Biochemist: The target is a 3-hydroxyisobutyrate dehydrogenase-like, NAD-binding domain-containing protein from Halomonadaceae, perhaps only one domain of it. Its sequence: MTRMTALLDAICTQHLHVGDAGCGHAAALASDYLHAAHLITTAEAVAMAYRAGVTPQACIDAINLGAGRSAVSEVNFPRWVLPGRYDSGISTGQLRRDLRLARSFVTTLNLPEGLMKAVFERCQPPELCPADEDDLHHLCDRWLSRVPAQLRPPRLTETRAPGS
The binder is a nanobody, numbered straight along the chain rather than by an antibody scheme. The starting design: QVQLVESGGSLVQPGGSLRLSCAASGRTSSLYAVGWFRQAPGKEREFVAAIRWSGSYRNYADSAKGRFTLSRDNTKNTVYLQMNSLKPDDTAVYYCAAQEKKGAWWNEDFYDYWGQGTQVTVSS

Structure prediction before any mutation:
Amino acid sequence: MTRMTALLDAICTQHLHVGDAGCGHAAALASDYLHAAHLITTAEAVAMAYRAGVTPQACIDAINLGAGRSAVSEVNFPRWVLPGRYDSGISTGQLRRDLRLARSFVTTLNLPEGLMKAVFERCQPPELCPADEDDLHHLCDRWLSRVPAQLRPPRLTETRAPGS
Amino acid sequence: QVQLVESGGSLVQPGGSLRLSCAASGRTSSLYAVGWFRQAPGKEREFVAAIRWSGSYRNYADSAKGRFTLSRDNTKNTVYLQMNSLKPDDTAVYYCAAQEKKGAWWNEDFYDYWGQGTQVTVSS
């Protein structure tokens, strides 16, 4: 996503009325909000399902077969979150900036913030969340520190073993 | 090329406090995070808490929240785990571990260096 584009559009929109360029940046801000929301809510859902006896991998597989599917469940979780490889190159600070821009835009449009405020607050403050320079997937640590990867039963994650 | 030495484990009564230390030596500039894990007899090793080597961010397991506090002394390359309101269920060998690879702090597979452990026993 073009995060710098969203920032520049927000600055320019204060001096201009709605146009094609403004519409494109509005869509980018909406997409950024959903990206953050999906990251947080997918982590919560995985933790919930684990406490109910579903492994994180099985939960993500089931989510990806249905209406809860997103780029986060299809890409971020399998590639970075579940393995714990927090080397995506995307910082928590970038996510925070994008959410600040989205919140400001909603206020300018006279819309209630709704869940966006809660999503933003879940990314703060630093003592509970990663620093701006840290990989954004550390935001999931709050939830997934309650679901240790090595607690997956070998039979649930191993190929071809359970039927022997 | 990092060595970790834990100290401070002992016998304490329920409700007591204890401070564990993890002294890091060697190429400590390469570290990303330091974590504490524990293993009670007959149980799998479990995550307790972790701190960014810079000291800017901490994460705690549910069992530790509100009772345990991590801190780091940058001048001594030492991480401290202050454990308050100890319960018999906290009895375990406590291991310090350090991460160079940037991974989830609860996932022991991403910890490259491990100490030998220090015994904490909480009994009435």
What does the site look like?

Structural biologist: Two target loops, L82 to D87 and E127 to D134, sit beside helical residues H138, D141, R142, L144, S145 and R146. It mixes oily patches with charge: acidic E133, D134 and D141, basic R85, R142 and R146. In the starting design, binder Y57 in CDR2 covers target L128, C129 and P130, while R52 pairs with D134. In CDR3, W106 sits on D141, L144 and S145, F110 on G84 and R85, and A104 bonds backbone to backbone with G84. All of this, poses and verdicts alike, is a prediction model's opinion, not a bench result.

Biochemist: First candidate: S56N+Y57L+G103P. Could it give the binder a tighter hold on the target?

Structural biologist: S56, in CDR2, has no steady contact. Y57 covers L128, C129 and P130, and G103, in CDR3, only grazes G84, Y86 and H138. The prediction is a much looser hold, so the starting design stays the current lead. The model doesn't settle on a placement, so there are no new contacts to read. Losing the aromatic ring at 57 may contribute, but three changes came together and the blame can't be divided.

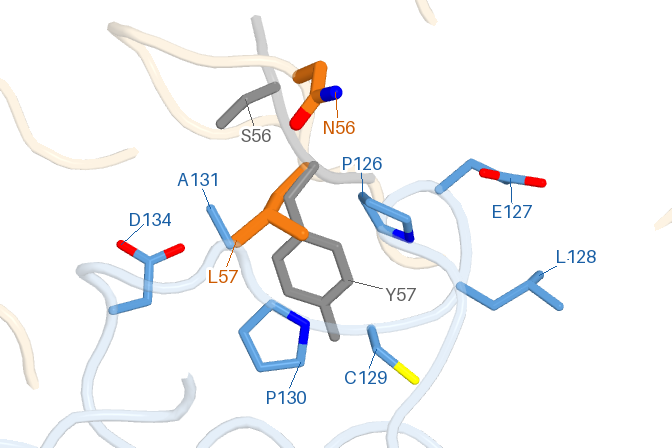
Close-up of Y57L and S56N laid onto the earlier design's pose, near target residues L128, C129 and P130; old side chains are gray, new ones orange and target residues blue. Only one of the repeated predictions is pictured each time, with dashes for its possible hydrogen bonds; the description keeps to bonds found in a majority of the models.

Biochemist: Say we engineer W105N+W106H into the binder. Gain, loss, or no real change in binding?

Structural biologist: Both are CDR3 tryptophans. W105 rests on H138; W106 hydrogen-bonds to D141 and covers D141, L144 and S145. The model expects a loss, and the lead stands. It offers no reliable pose for the pair. My inference is that two smaller, more polar side chains cover this surface less well.

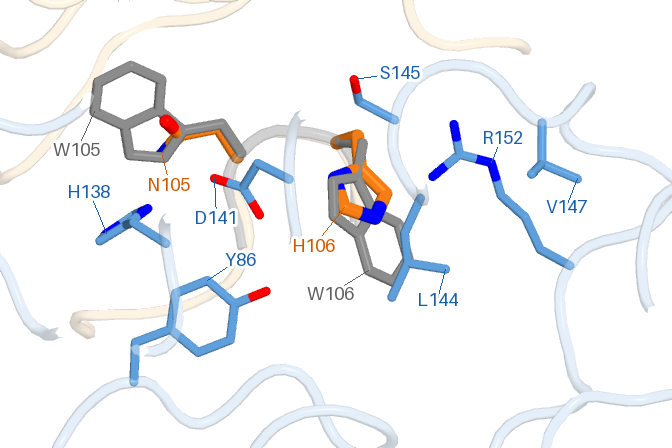
Close-up of W106H and W105N, with target residues H138, D141, L144 and S145 among those drawn.

Biochemist: Does R58K+A104S+F110D favour or disfavour binding to the target?

Structural biologist: R58, in CDR2, just grazes E127. A104 has its backbone bond to G84 and also touches Y86, while F110 lies on G84 and R85. The computed answer is that it strongly disfavours binding; the lead is unchanged. The new contacts can't be read with confidence. F110D swaps a large oily group for a small charged one, a plausible cost, though not one this trio isolates.

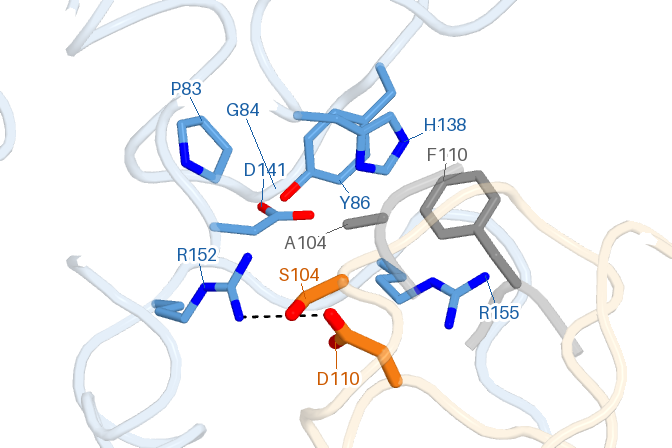
Close-up of A104S and F110D, with target residues P83, G84 and Y86 among those drawn.

Biochemist: In what direction, if any, would S56I+Y57I move binding?

Structural biologist: S56 still has no steady contact to lose, and Y57 still covers L128, C129 and P130. Predicted binding moves sharply downward, so we keep the lead. Again no dependable placement emerges. Isoleucine is oily but has no ring, so a preference for an aromatic at 57 is a fair guess, with S56I as a possible accomplice.

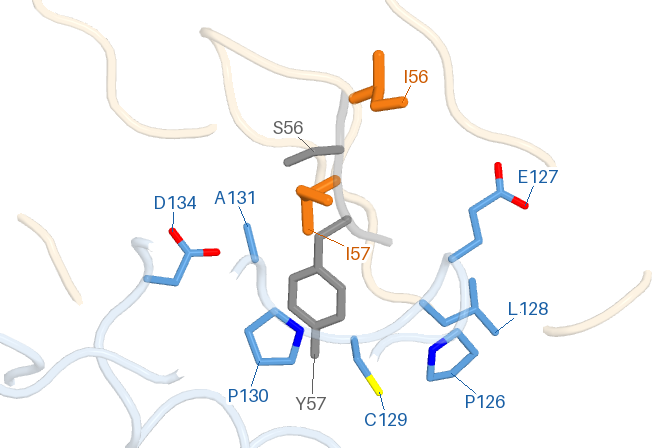
Close-up of Y57I and S56I beside target residues L128, C129 and P130.

Biochemist: Could you check whether G103S+W105P+E108K gives the target a stronger partner than the current lead?

Structural biologist: G103 grazes G84, Y86 and H138, W105 rests on H138, and E108 touches nothing steadily. The model calls it an equivalent partner, so these changes aren't carried forward. S103 grazes the same residues, P105 moves to D141, and K108 stays idle. Elsewhere, R52, Y57 and N59 gain hydrogen bonds to H138, D141 and S145 respectively, while Y32 loses its bond to D134 and N107 its bond to the backbone of P83. Those gains and losses may roughly cancel.

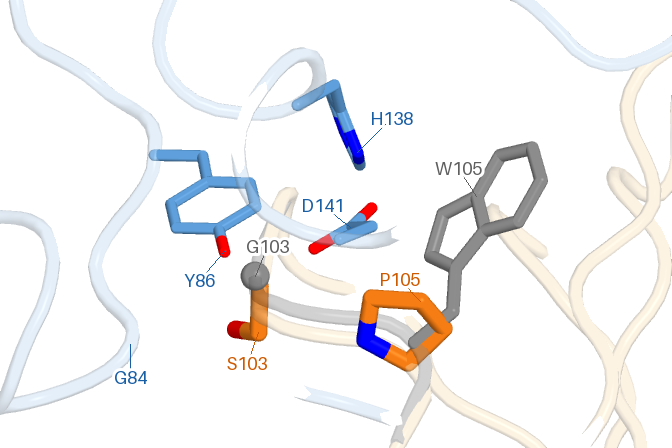
Close-up of W105P and G103S near target residues G84, Y86, H138 and D141.

Biochemist: What's the binding outcome of W106R+F110D?

Structural biologist: W106 has the D141 hydrogen bond and the contact with L144 and S145; F110 has G84 and R85. The outcome is a large predicted reduction, and the lead holds. No trustworthy pose comes back. Both changes put charge where a broad aromatic sat, which probably suits the oily parts of these contacts poorly, but the pair doesn't say which matters more.

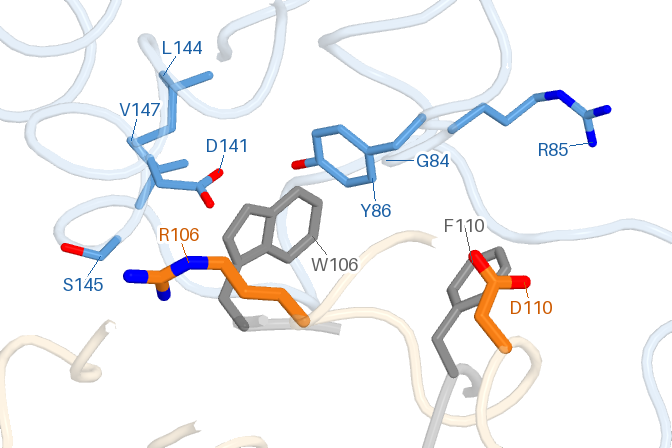
Close-up of W106R and F110D, with target residues G84, R85, D141, L144 and S145 among those drawn.

Biochemist: Could Y57D+F110Y give a tighter hold?

Structural biologist: Y57 is on L128, C129 and P130, F110 on G84 and R85. The expected hold is looser, and the lead stays put. The model can't place this version confidently. Aspartate is small and charged, so it likely covers the 128 to 130 loop poorly, though F110Y came along too.

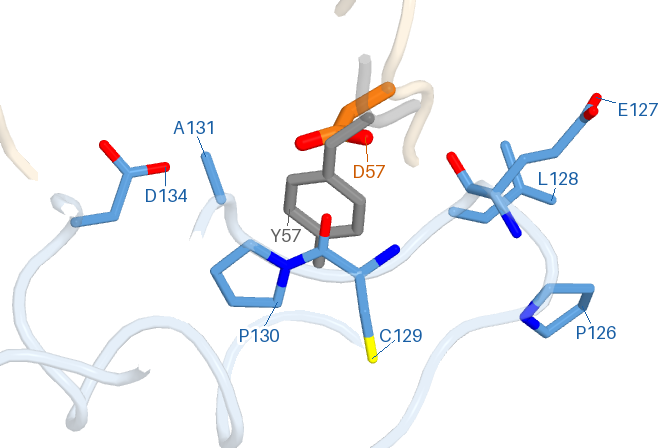
Close-up of Y57D, with target residues L128, C129, P130 and D134 among those drawn.

Biochemist: Now R58I+N59F+N107R. Gain, loss, or no real change?

Structural biologist: R58 grazes E127, N59 grazes D141, R142 and S145, and the N107 side chain bonds to the backbone of P83. The model predicts a gain, and all three changes carry forward into a new lead. F59 now lies firmly against D141, R142 and S145, and the R107 side chain reaches the backbone of both L82 and P83. I58 touches nothing steadily. A larger surface at 59 and a longer reach at 107 probably help, in shares we can't separate.

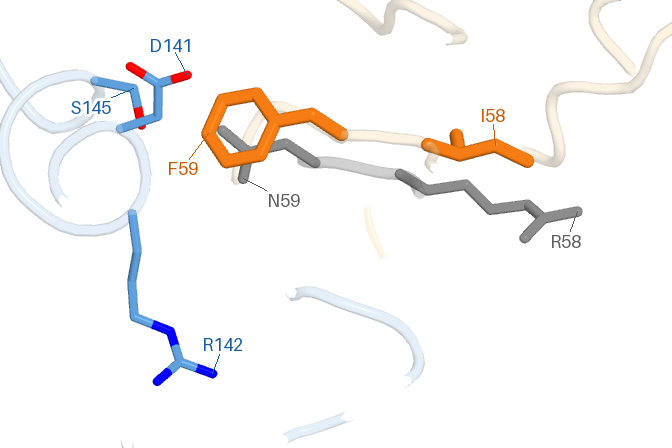
Close-up of N59F and R58I beside target residues D141, R142 and S145.

Biochemist: On that lead, does Y57E+F110Y favour or disfavour binding?

Structural biologist: Y57 covers L128, C129 and P130; F110 covers P83, G84 and R85. By prediction it does neither, so the lead is kept. E57 sits on P130 and A131, and Y110's side chain bonds to the backbone of P83 and R85. R52 also gains a salt bridge with E133. That new pairing may offset the lost ring at 57.

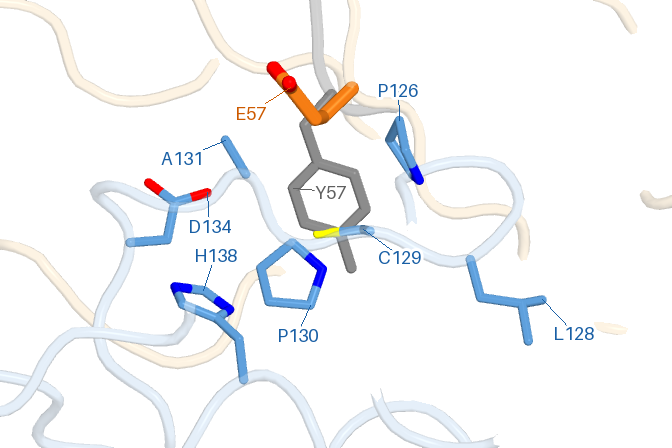
Close-up of Y57E, with target residues L128, C129, P130 and A131 among those drawn.

Biochemist: In what direction would Y57H+R107Y move binding?

Structural biologist: Y57 has its usual three loop residues, and R107 bonds to the backbone of L82 and P83. Predicted binding goes downward; the lead remains. There's no firm pose to inspect. Histidine is smaller and more polar than tyrosine, and tyrosine lacks arginine's charge and reach, so either swap could be costly.

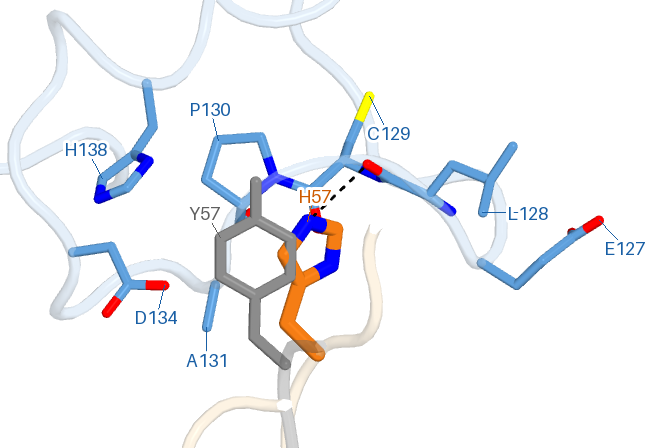
Close-up of Y57H, with target residues L128, C129 and P130 among those drawn.

Biochemist: Is Y57F+W105L a stronger partner than the current lead?

Structural biologist: Here Y57 gives up its hydroxyl but keeps its ring, and W105, which rests on H138, becomes a smaller oily residue. The model says yes, a stronger partner, and both changes join the lead. F57 touches C129, P130, D134 and H138, L105 stays on H138, and S56 gains a hydrogen bond to D134. An oily ring at 57 seems to suit this surface, but the two changes aren't separated.

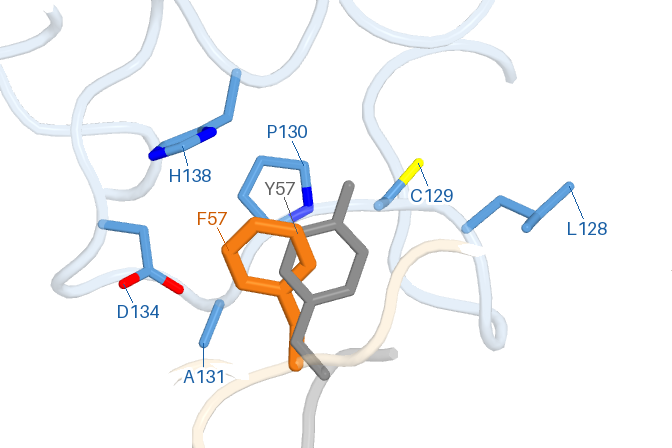
Close-up of Y57F, with target residues C129, P130, D134 and H138 among those drawn.

Biochemist: What's the outcome of F57D+G103L+D109S?

Structural biologist: F57 has the contacts just listed, G103 grazes G84 and H138, and D109 touches nothing steadily. A large reduction is predicted, leaving the lead as it was. The pose is unresolved. Swapping the ring for an acid near acidic D134 is a likely problem, but G103L and D109S may share the blame.

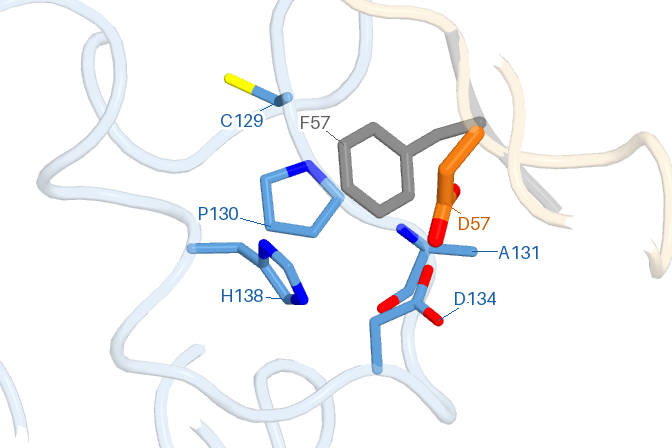
Close-up of F57D laid onto the earlier design's pose, with target residues C129, P130, D134 and H138 among those drawn.

Biochemist: A single change next: L105E. Could it tighten the hold?

Structural biologist: L105 rests on H138, with D141 nearby. The model predicts a much looser hold, and L105 stays. No settled pose is available, but nothing else changed, so the loss belongs to this swap. Glutamate gives up the oily contact and brings negative charge near D141, a probable clash of like charges.

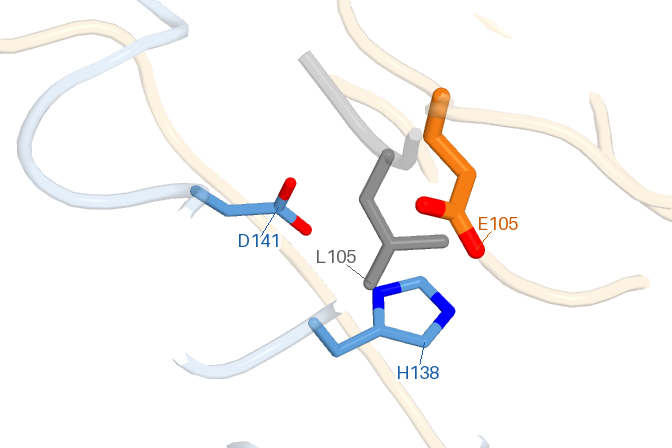
Close-up of L105E beside target residues H138 and D141.

Biochemist: Say we engineer F59N+W106R. Gain, loss, or no real change?

Structural biologist: F59 lies on D141, R142 and S145; W106 bonds to D141 and covers L144 and S145. The predicted result is a heavy loss, so the lead keeps both aromatics. The model finds no clear placement. Two broad contacts are traded for polar or charged groups, probably too much cover to give up, though the split between them is unknown.

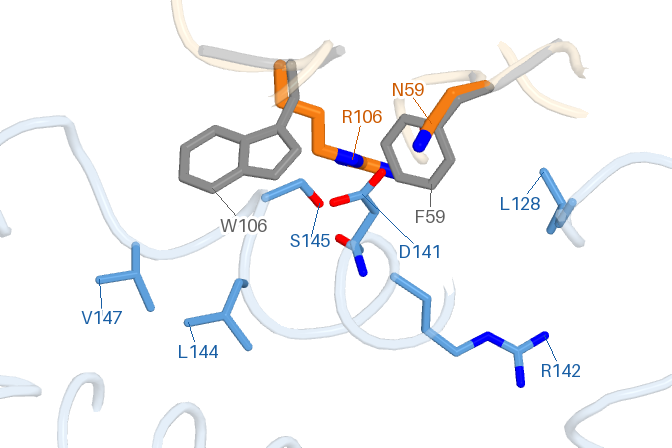
Close-up of W106R and F59N laid onto the earlier design's pose, with target residues D141, R142, L144 and S145 among those drawn.

Biochemist: Does S56R+G103N favour binding?

Structural biologist: S56 hydrogen-bonds to D134, and G103 grazes G84 and H138. The prediction is that it favours binding, and both changes carry forward. R56 forms a salt bridge with E133, while N103 still only grazes its neighbours, now including R85 and Y86. Opposite charges at 56 are the likelier help, but N103 isn't ruled out.

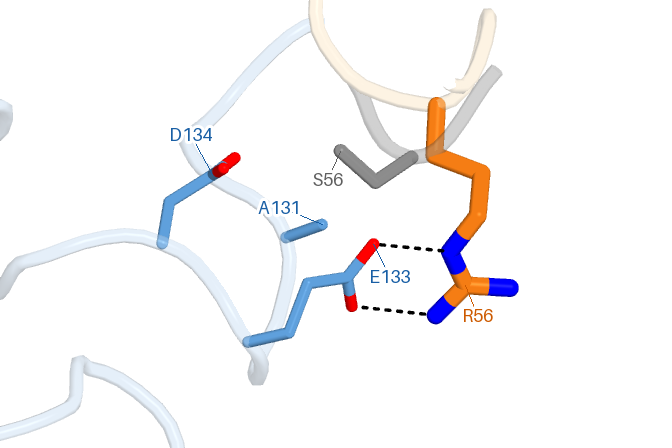
Close-up of S56R beside target residues A131, E133 and D134.

Biochemist: And F110L alone: in what direction does binding move?

Structural biologist: F110 rests on G84. Binding is predicted to move upward, and L110 enters the lead. L110 stays on G84, and K101 now sits near R85, a like-charge neighbour that shouldn't help. The contacts don't really explain the gain; they show only that a smaller oily group is enough here.

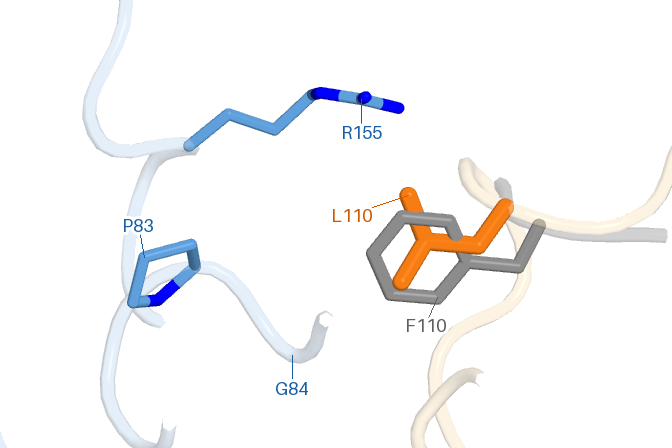
Close-up of F110L beside target residues P83, G84 and R155.

Biochemist: Is F59N+K102M a stronger partner than that?

Structural biologist: F59 covers L128, D141, R142 and S145, and K102 bonds backbone to backbone with Y86. The model rates it a much weaker partner, so neither change is kept. The pose shifts: N59 touches D141 and bonds to S145, and W106 loses its hydrogen bond to D141. M102 keeps the backbone bond. The smaller contact at 59 is a reasonable suspect, with K102M not cleared.

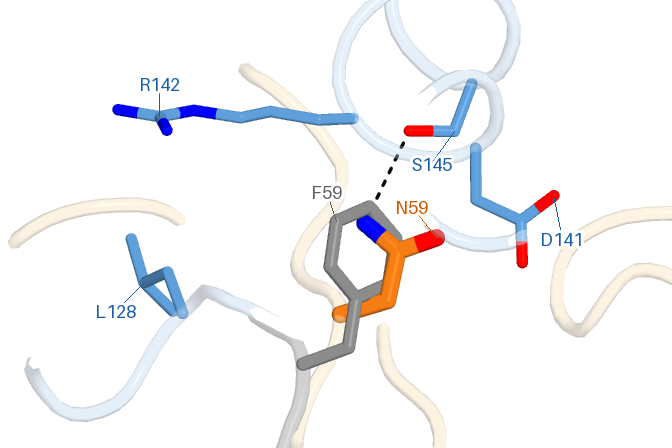
Close-up of F59N beside target residues L128, D141, R142 and S145.

Biochemist: So where does that leave us?

Structural biologist: The best design is the lead with F110L, carrying S56R, Y57F, R58I, N59F, G103N, W105L, N107R and F110L. It is predicted to bind far better than the start, with a confident pose. The final sequence: QVQLVESGGSLVQPGGSLRLSCAASGRTSSLYAVGWFRQAPGKEREFVAAIRWSGRFIFYADSAKGRFTLSRDNTKNTVYLQMNSLKPDDTAVYYCAAQEKKNALWREDLYDYWGQGTQVTVSS

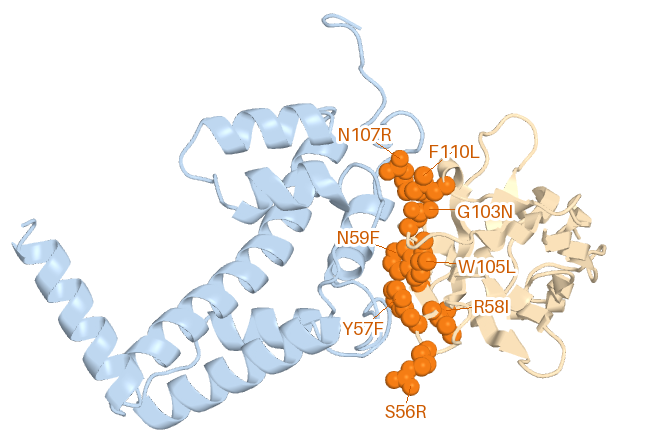
The whole final complex, target pale blue and binder pale orange, with side chains that differ from the start as orange spheres.

Biochemist: What does this target want from a binder?

Structural biologist: The predictions favor aromatic cover at 57, against L128, C129, P130 and H138. Leucine, isoleucine, histidine and aspartate all came with losses there, always alongside other changes; glutamate broke even in one pairing. At 59, phenylalanine looks better than asparagine, and at 106 tryptophan looks worth keeping, since histidine and arginine fared badly in combinations.

Biochemist: And the rest of CDR3?

Structural biologist: Position 105 favors an oily residue on H138 and should avoid glutamate, the clearest warning we have. At 110, leucine beats phenylalanine in a clean comparison, while aspartate appeared only in losing combinations. Arginine at 107 reaches the backbone of L82, and A104 and K102 hold G84 and Y86 through their own backbones.

Biochemist: Where does charge belong?

Structural biologist: Opposite its partner: R52 facing D134, R56 facing E133, D62 facing R146. The predictions favor keeping those pairs at the rim, oily side chains over the middle, and acids away from D134 and D141.